# Side-chain changes in an antibody Fv against a Toprim domain-containing protein

The target is a Toprim domain-containing protein from Candidatus Micrarchaeota.

Target sequence: MRRLQRKQKFLKRTLRELGESGAVILVEGKRDREALERIGVKNRIFLINMSPDRLCERISRTAGEAVILTDFDAAGERLCKRVEEALRSYSVLPNTEMRRKFRYLLGVYNFEEIDRKLEEFEKKVEGDLNG

Starting Fv, numbered sequentially along each chain: VH: EVQLQESGPSLVKPSQTLSLTCSVTGDSIRSQAWSWIRKFPGNKLEYMGYIGGLELTYYHPSLKSRISITRDTSKNQYYLQLNSVTTEDTATYYCASGISGVWGAGTTVTVSS VL: DIVLTQSPATLSVTPGDSVSLSCRASQSVDNDLHWYQQKSHESPRLLIKYTSTRESGIPSRFSGSGSGTDFTLSINSVETEDFGMYFCQQYFQNPYTFGGGTKLEIK

Computed backbone of the complex, before any changes:
Amino acid sequence: MRRLQRKQKFLKRTLRELGESGAVILVEGKRDREALERIGVKNRIFLINMSPDRLCERISRTAGEAVILTDFDAAGERLCKRVEEALRSYSVLPNTEMRRKFRYLLGVYNFEEIDRKLEEFEKKVEGDLNG
Amino acid sequence: EVQLQESGPSLVKPSQTLSLTCSVTGDSIRSQAWSWIRKFPGNKLEYMGYIGGLELTYYHPSLKSRISITRDTSKNQYYLQLNSVTTEDTATYYCASGISGVWGAGTTVTVSS
Amino acid sequence: DIVLTQSPATLSVTPGDSVSLSCRASQSVDNDLHWYQQKSHESPRLLIKYTSTRESGIPSRFSGSGSGTDFTLSINSVETEDFGMYFCQQYFQNPYTFGGGTKLEIK
């Protein structure tokens, strides 16, 4: 009960820090972007729909940090590593910590589900405590 | 299908606070972003801000000192407060789902002494 | 602030005509350019997102194109229900801004 409220505070701080960071966000597809937009993420979101080198060149003109939010399947993990390496070569700081926080806090495995996961979480905080 | 309906006063005096309500039906307002947009005389649109997941907010920089967007999930409503209004705040105010997906019908507010 | 300039301000056409509406950005907005329709006495409606992606339920006669600073909304064979205001919007950069609109009216 109080553990869930502490988790909510941490999650709120995590989302606020993301939004205030000035970082861009990198996702695999349109559905991931739409889910993040639905929950109110205000960062610019780029799709990983071209070579990492070309993508990171574009990003380097607009941001100094990029948050990588690829899925946790094998392909998503490999893509995360490739994009991370490319970002460093363009002097853009890669952030993979946020990705792990969303998995830990919300159980996100595929980022297209983040809006549903957040809704389920908020329902638990509201409904189960009040009963 | 989501439906949004604005409600509030049609006339507000300068220096007072404008308060509007958006009532949402057809979906829960929980976790998603919900916006306020206004249209000035002459068809100029301004994106005012939104409230998103965990009640995190975004505000237009020029409004940041006097705007507040809040929500009440038990009533499935979200709210706009705009402090210290002037005649330049006369506009039609819209609520909208997401950044600007489905819009309400709009409510016209006149600020006049 | 990114200024979006729409032209023409008014476009008078006969149903069946094909038209193009222009939106020009003061700086690049990549593909983060969106189009809305507002008919008389109705709510604004999202037509096109991300330059060229039609929203669900929008007729195929509407299409969007462009990139960077120059964008176009095209309507093939205008129908009587299409008359009204059209706005472009960017949310590439805060503050998010709209164009001044184009009025599509019957000739």

All structures and outcomes here are computed predictions, with no measurement behind them.

## 1. Light T53→E

The modeled complex suggests that light T53→E tightens binding relative to the starting Fv. The threonine, in CDR-L2, has no lasting contact with the target. Glutamate lies against target K30 and forms a salt bridge with target R33, so the gain probably comes from bringing a negative charge to this basic stretch of helix. This design becomes the baseline.

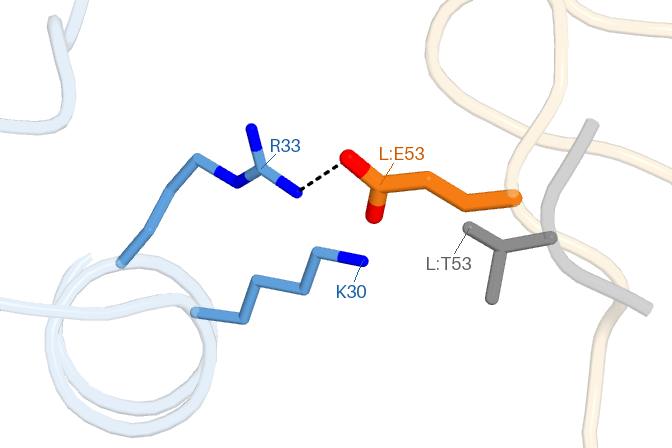
Light T53→E beside target K30 and R33, with the old side chain gray, the new one orange and target residues blue. Each close-up shows one of several predicted models, with close polar atoms joined by dashes; the description keeps to bonds found in a majority of the models.

## 2. Heavy L56→Y

With heavy L56→Y, predicted binding comes out weaker than for the baseline. In CDR-H2, leucine nestles against target K12, L15 and R16. Tyrosine keeps only R16, and nearby heavy L54 loses its backbone hydrogen bond to target K12. The ring seems to fit this helical surface poorly, and leucine stays.

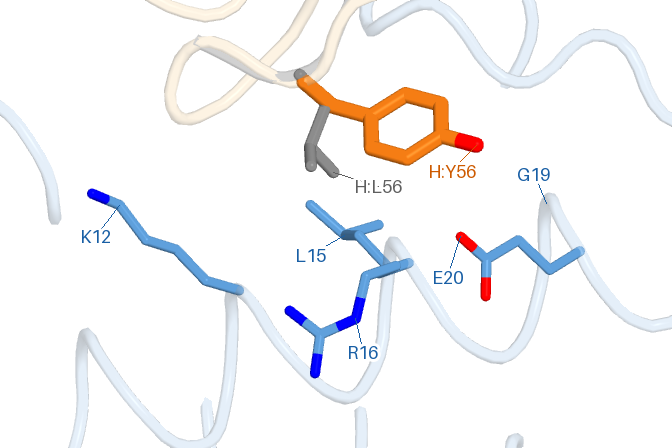
Heavy L56→Y with target K12, L15 and R16.

## 3. Heavy L56→R

The model says heavy L56→R greatly weakens the interface. Arginine retains only target L15, and the hydrogen bond from heavy L54 to target K12 again disappears. A positive charge near target K12 and R16 may compound the lost packing. The change is dropped.

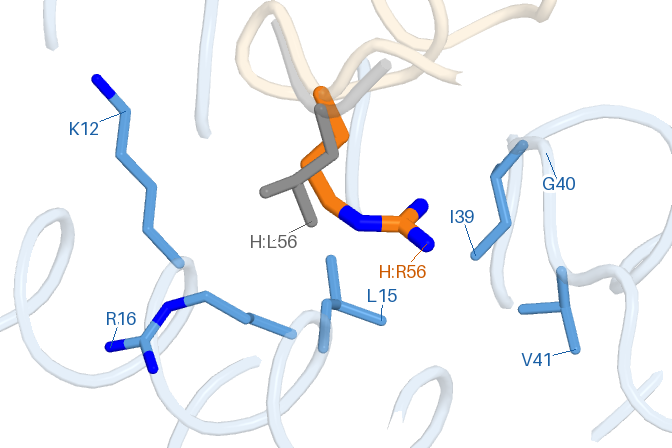
Heavy L56→R with target K12, L15, R16 and I39.

## 4. Heavy S31→Y/Y50→K

Modeling suggests that heavy S31→Y/Y50→K loosens binding sharply. In CDR-H1, serine rests against target L118 and E119 and makes a backbone hydrogen bond to target E122, whereas tyrosine lies against target D115 and E119. In CDR-H2, heavy Y50 packs against target G40 and hydrogen-bonds to its backbone, but lysine only grazes that loop.

Heavy L54 gains a backbone hydrogen bond to target E122, while heavy R30 loses packing against target E126. Either change, or both, could be responsible, and neither is kept.

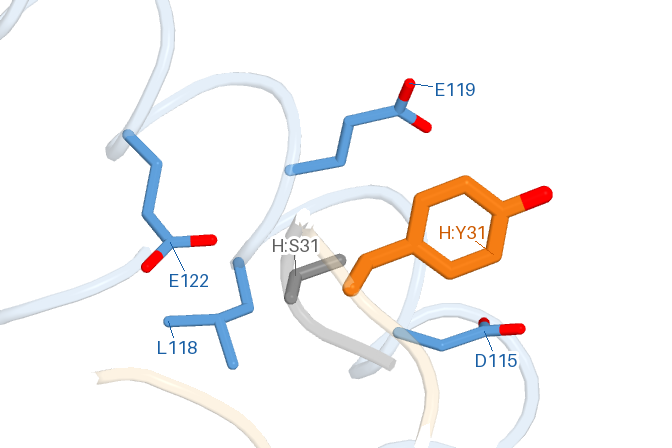
Heavy S31→Y with target D115, L118, E119 and E122.

## 5. Heavy Q32→E

With heavy Q32→E, computed binding is weaker than for the baseline. This CDR-H1 glutamine only brushes target R38 and I39. Glutamate packs against R38 but also sits near target D115, and repulsion between the acids plausibly outweighs the added contact. Glutamine stays.

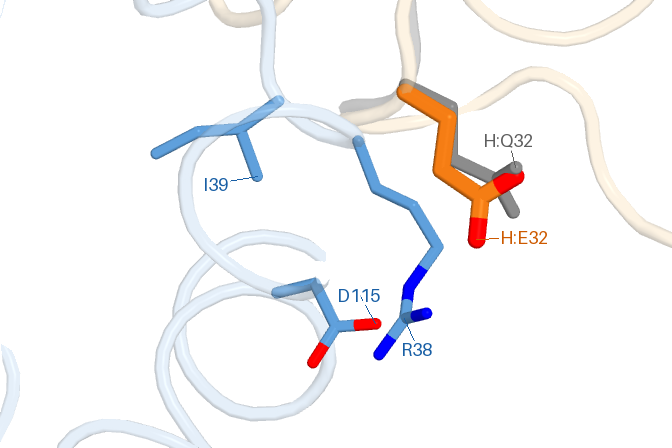
Heavy Q32→E with target R38, I39 and D115.

## 6. Light D30→Q

The model indicates that light D30→Q weakens the interface. In the baseline, this CDR-L1 aspartate forms salt bridges with target R44 and R58. Neutral glutamine cannot replace them and makes only glancing contact with target R44, F46 and T62. The charge appears to matter, and aspartate is retained.

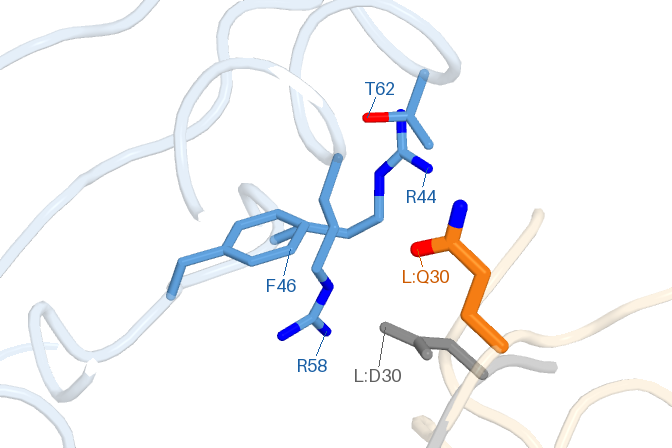
Light D30→Q with target R44, F46, R58 and T62.

## 7. Heavy L56→Q

The modeled complex suggests that heavy L56→Q loosens binding. Glutamine keeps target L15 and hydrogen-bonds to the backbone of target I39, but gives up leucine's packing against target K12 and R16. Heavy E55 gains a salt bridge with target K12, and heavy Y50 gains contact with target K42. However, heavy S31 and L54 lose their backbone hydrogen bonds, and heavy R30 loses packing against target E119.

Leucine stays. Tyrosine, arginine and glutamine all shed part of its packing, which points to a preference for a compact aliphatic side chain.

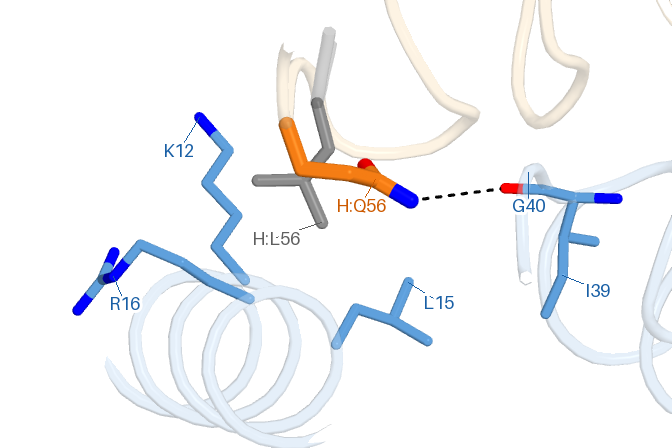
Heavy L56→Q with target K12, L15, R16 and I39.

## 8. Light Y50→V

With light Y50→V, predicted binding falls below that of the baseline. The CDR-L2 tyrosine lies against target R33 and E37 and hydrogen-bonds to the latter. Valine, shorter and lacking a hydroxyl, makes no persistent contact. A new salt bridge between light E53 and target K30 apparently fails to compensate, and tyrosine remains.

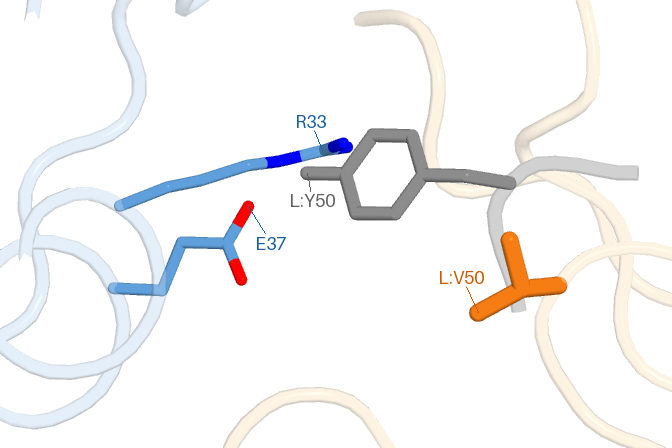
Light Y50→V with target R33 and E37.

## 9. Light Y91→T/Y96→W

The model says light Y91→T/Y96→W strengthens the interface. Both positions lie in CDR-L3. Light Y91 has no stable target contact, and threonine only skims target R44. Light Y96 grazes target K42, whereas tryptophan packs against it, offering a broad ring of the kind that suits lysine's long, charged side chain.

Elsewhere, heavy Y50 gains packing against target K42, light N31 a hydrogen bond to target R58, and light D32 a salt bridge with target R44. Light Y50 loses packing against target E37. Neither change is tested alone, so the credit belongs to the pair, and both enter the baseline.

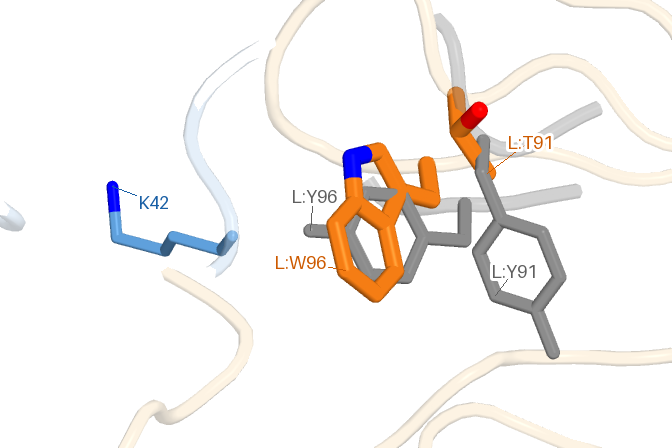
Light Y91→T/Y96→W with target K42.

## 10. Light F92→W

Modeling suggests that light F92→W leaves binding about unchanged. In CDR-L3, phenylalanine rests against target R44 and T62. Tryptophan keeps both, adds target F46 and makes a backbone hydrogen bond to R44. Yet the contacts just gained by heavy Y50, light N31 and light D32 disappear. Gains and losses seem to cancel, and phenylalanine stays.

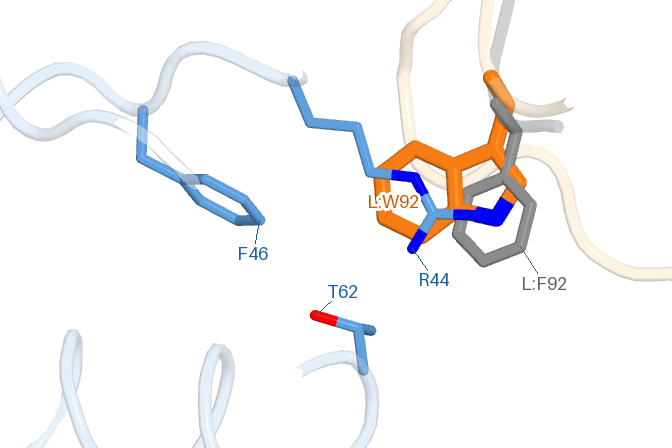
Light F92→W with target R44, F46 and T62.

## 11. Light K49→Y

With light K49→Y, computed binding comes out weaker than for the baseline. This framework lysine forms a salt bridge with target E34, despite lying near the like charge of target R33. Tyrosine scarcely reaches either.

Light Y50 regains packing against target E37 and light E53 pairs with target K30, but hydrogen bonds from heavy S31 to target E119 and E122, and from light N31 to target R58, are lost. The lysine's salt bridge may be worth more than the repulsion costs, and it is retained.

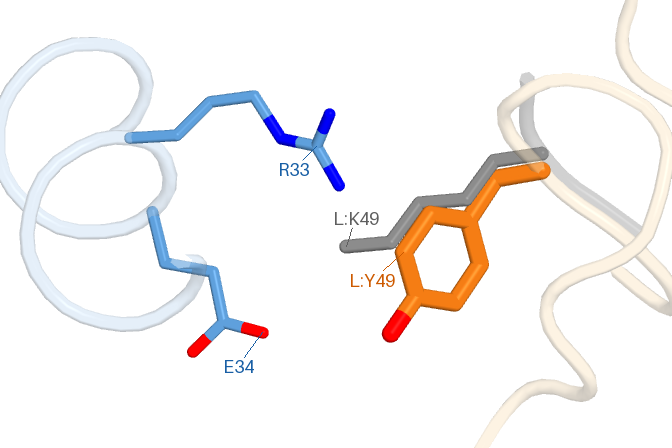
Light K49→Y with target R33 and E34.

## 12. Heavy Y58→F/light N94→Q

The model finds that heavy Y58→F/light N94→Q leaves the interface about as strong as the baseline's. Either ring at heavy 58, in CDR-H2, packs against target K42, which suggests that the hydroxyl is dispensable. Either amide at light 94, in CDR-L3, only brushes the same lysine. Neither change is carried forward.

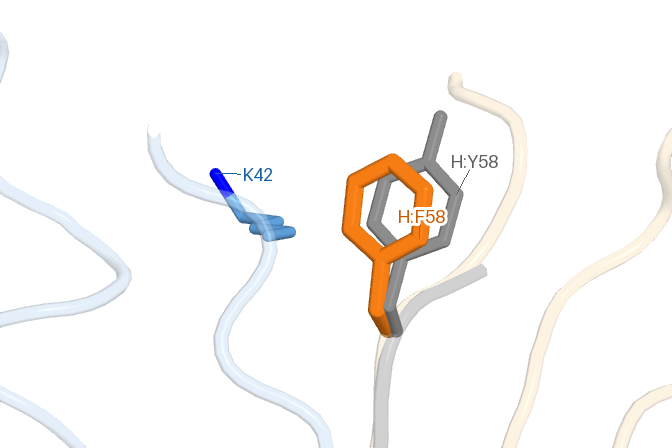
Heavy Y58→F with target K42.

## 13. Light D32→F

The modeled complex suggests that light D32→F tightens binding. This CDR-L1 position trades a salt bridge with target R44 for packing against target R44 and F46. Light N31 loses its hydrogen bond to target R58, and light K49 no longer sits close to target R33. A nonpolar ring against the arginine and its aromatic neighbor probably offers more here than the charge pair does. The change joins the baseline.

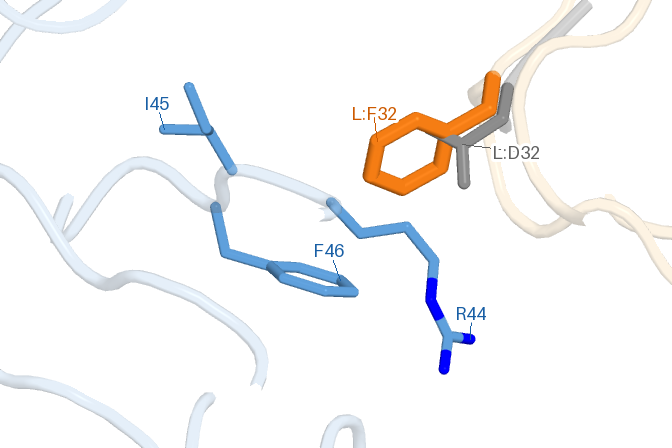
Light D32→F with target R44, I45 and F46.

## 14. Light F32→Y

With light F32→Y, predicted binding is weaker than for the baseline. Tyrosine keeps target R44 and hydrogen-bonds to the backbone of target I45, but loses the packing against target F46. Aspartate also lacks that contact, so it may be what sets phenylalanine apart. Phenylalanine stays.

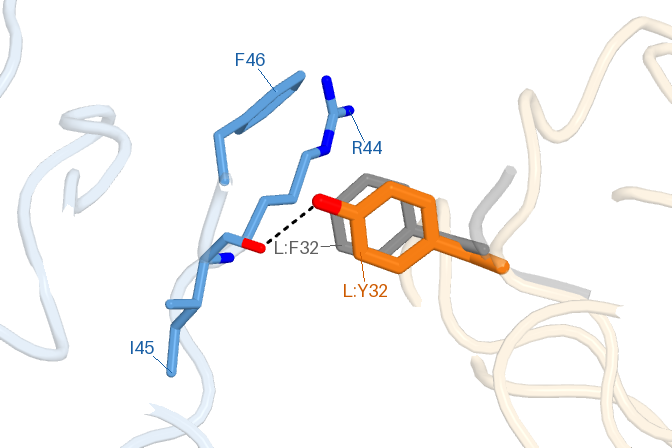
Light F32→Y with target R44, I45 and F46.

## The resulting design

Design 13 is the best overall, with predicted binding far stronger than at the start and a confidently modeled interface. It carries light D32→F/T53→E/Y91→T/Y96→W and an unchanged heavy chain.

Final sequence: VH: EVQLQESGPSLVKPSQTLSLTCSVTGDSIRSQAWSWIRKFPGNKLEYMGYIGGLELTYYHPSLKSRISITRDTSKNQYYLQLNSVTTEDTATYYCASGISGVWGAGTTVTVSS VL: DIVLTQSPATLSVTPGDSVSLSCRASQSVDNFLHWYQQKSHESPRLLIKYTSERESGIPSRFSGSGSGTDFTLSINSVETEDFGMYFCQQTFQNPWTFGGGTKLEIK

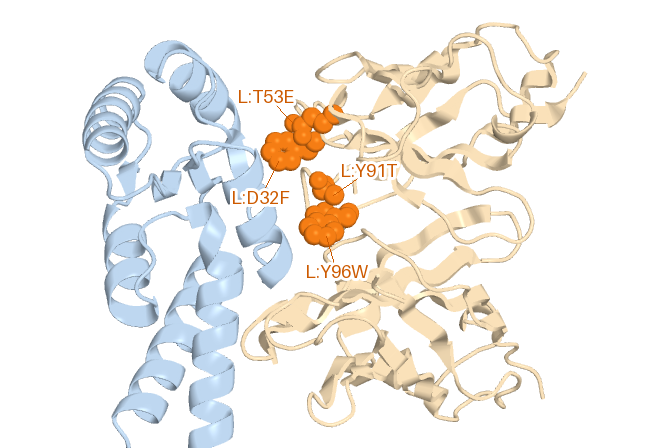
The whole final complex, with the target pale blue, the binder pale orange and side chains that differ from the start as orange spheres.

## What this target wants from a binder

On the heavy chain, the predictions favor leucine at 56, which joins heavy L54 against the target helix bearing K12 and L15. They also favor keeping the small heavy S31 and aromatic heavy Y50, though these are tested only together. Heavy R30 and R71 pair with target E126 and E122, and heavy A33 and G53 bond backbone to backbone with target R38 and I39, but these positions are never varied.

On the light chain, the predictions favor complementary charges: acids at 30 and 53 for target R58 and R33, and lysine at 49 for target E34. Rings suit the target's long basic side chains, with light Y50 against target R33, light F32 against target R44 and F46, and either phenylalanine or tryptophan at light 92 against R44. Light W96, introduced with light T91, covers target K42 alongside the ring at heavy 58.

The predictions disfavor bulky, polar or positive replacements at heavy 56, an acid at heavy 32 near target D115, a short side chain at light 50 and a hydroxyl on the ring at light 32. At both heavy 56 and light 32, they favor keeping nonpolar packing over trading it for a new hydrogen bond.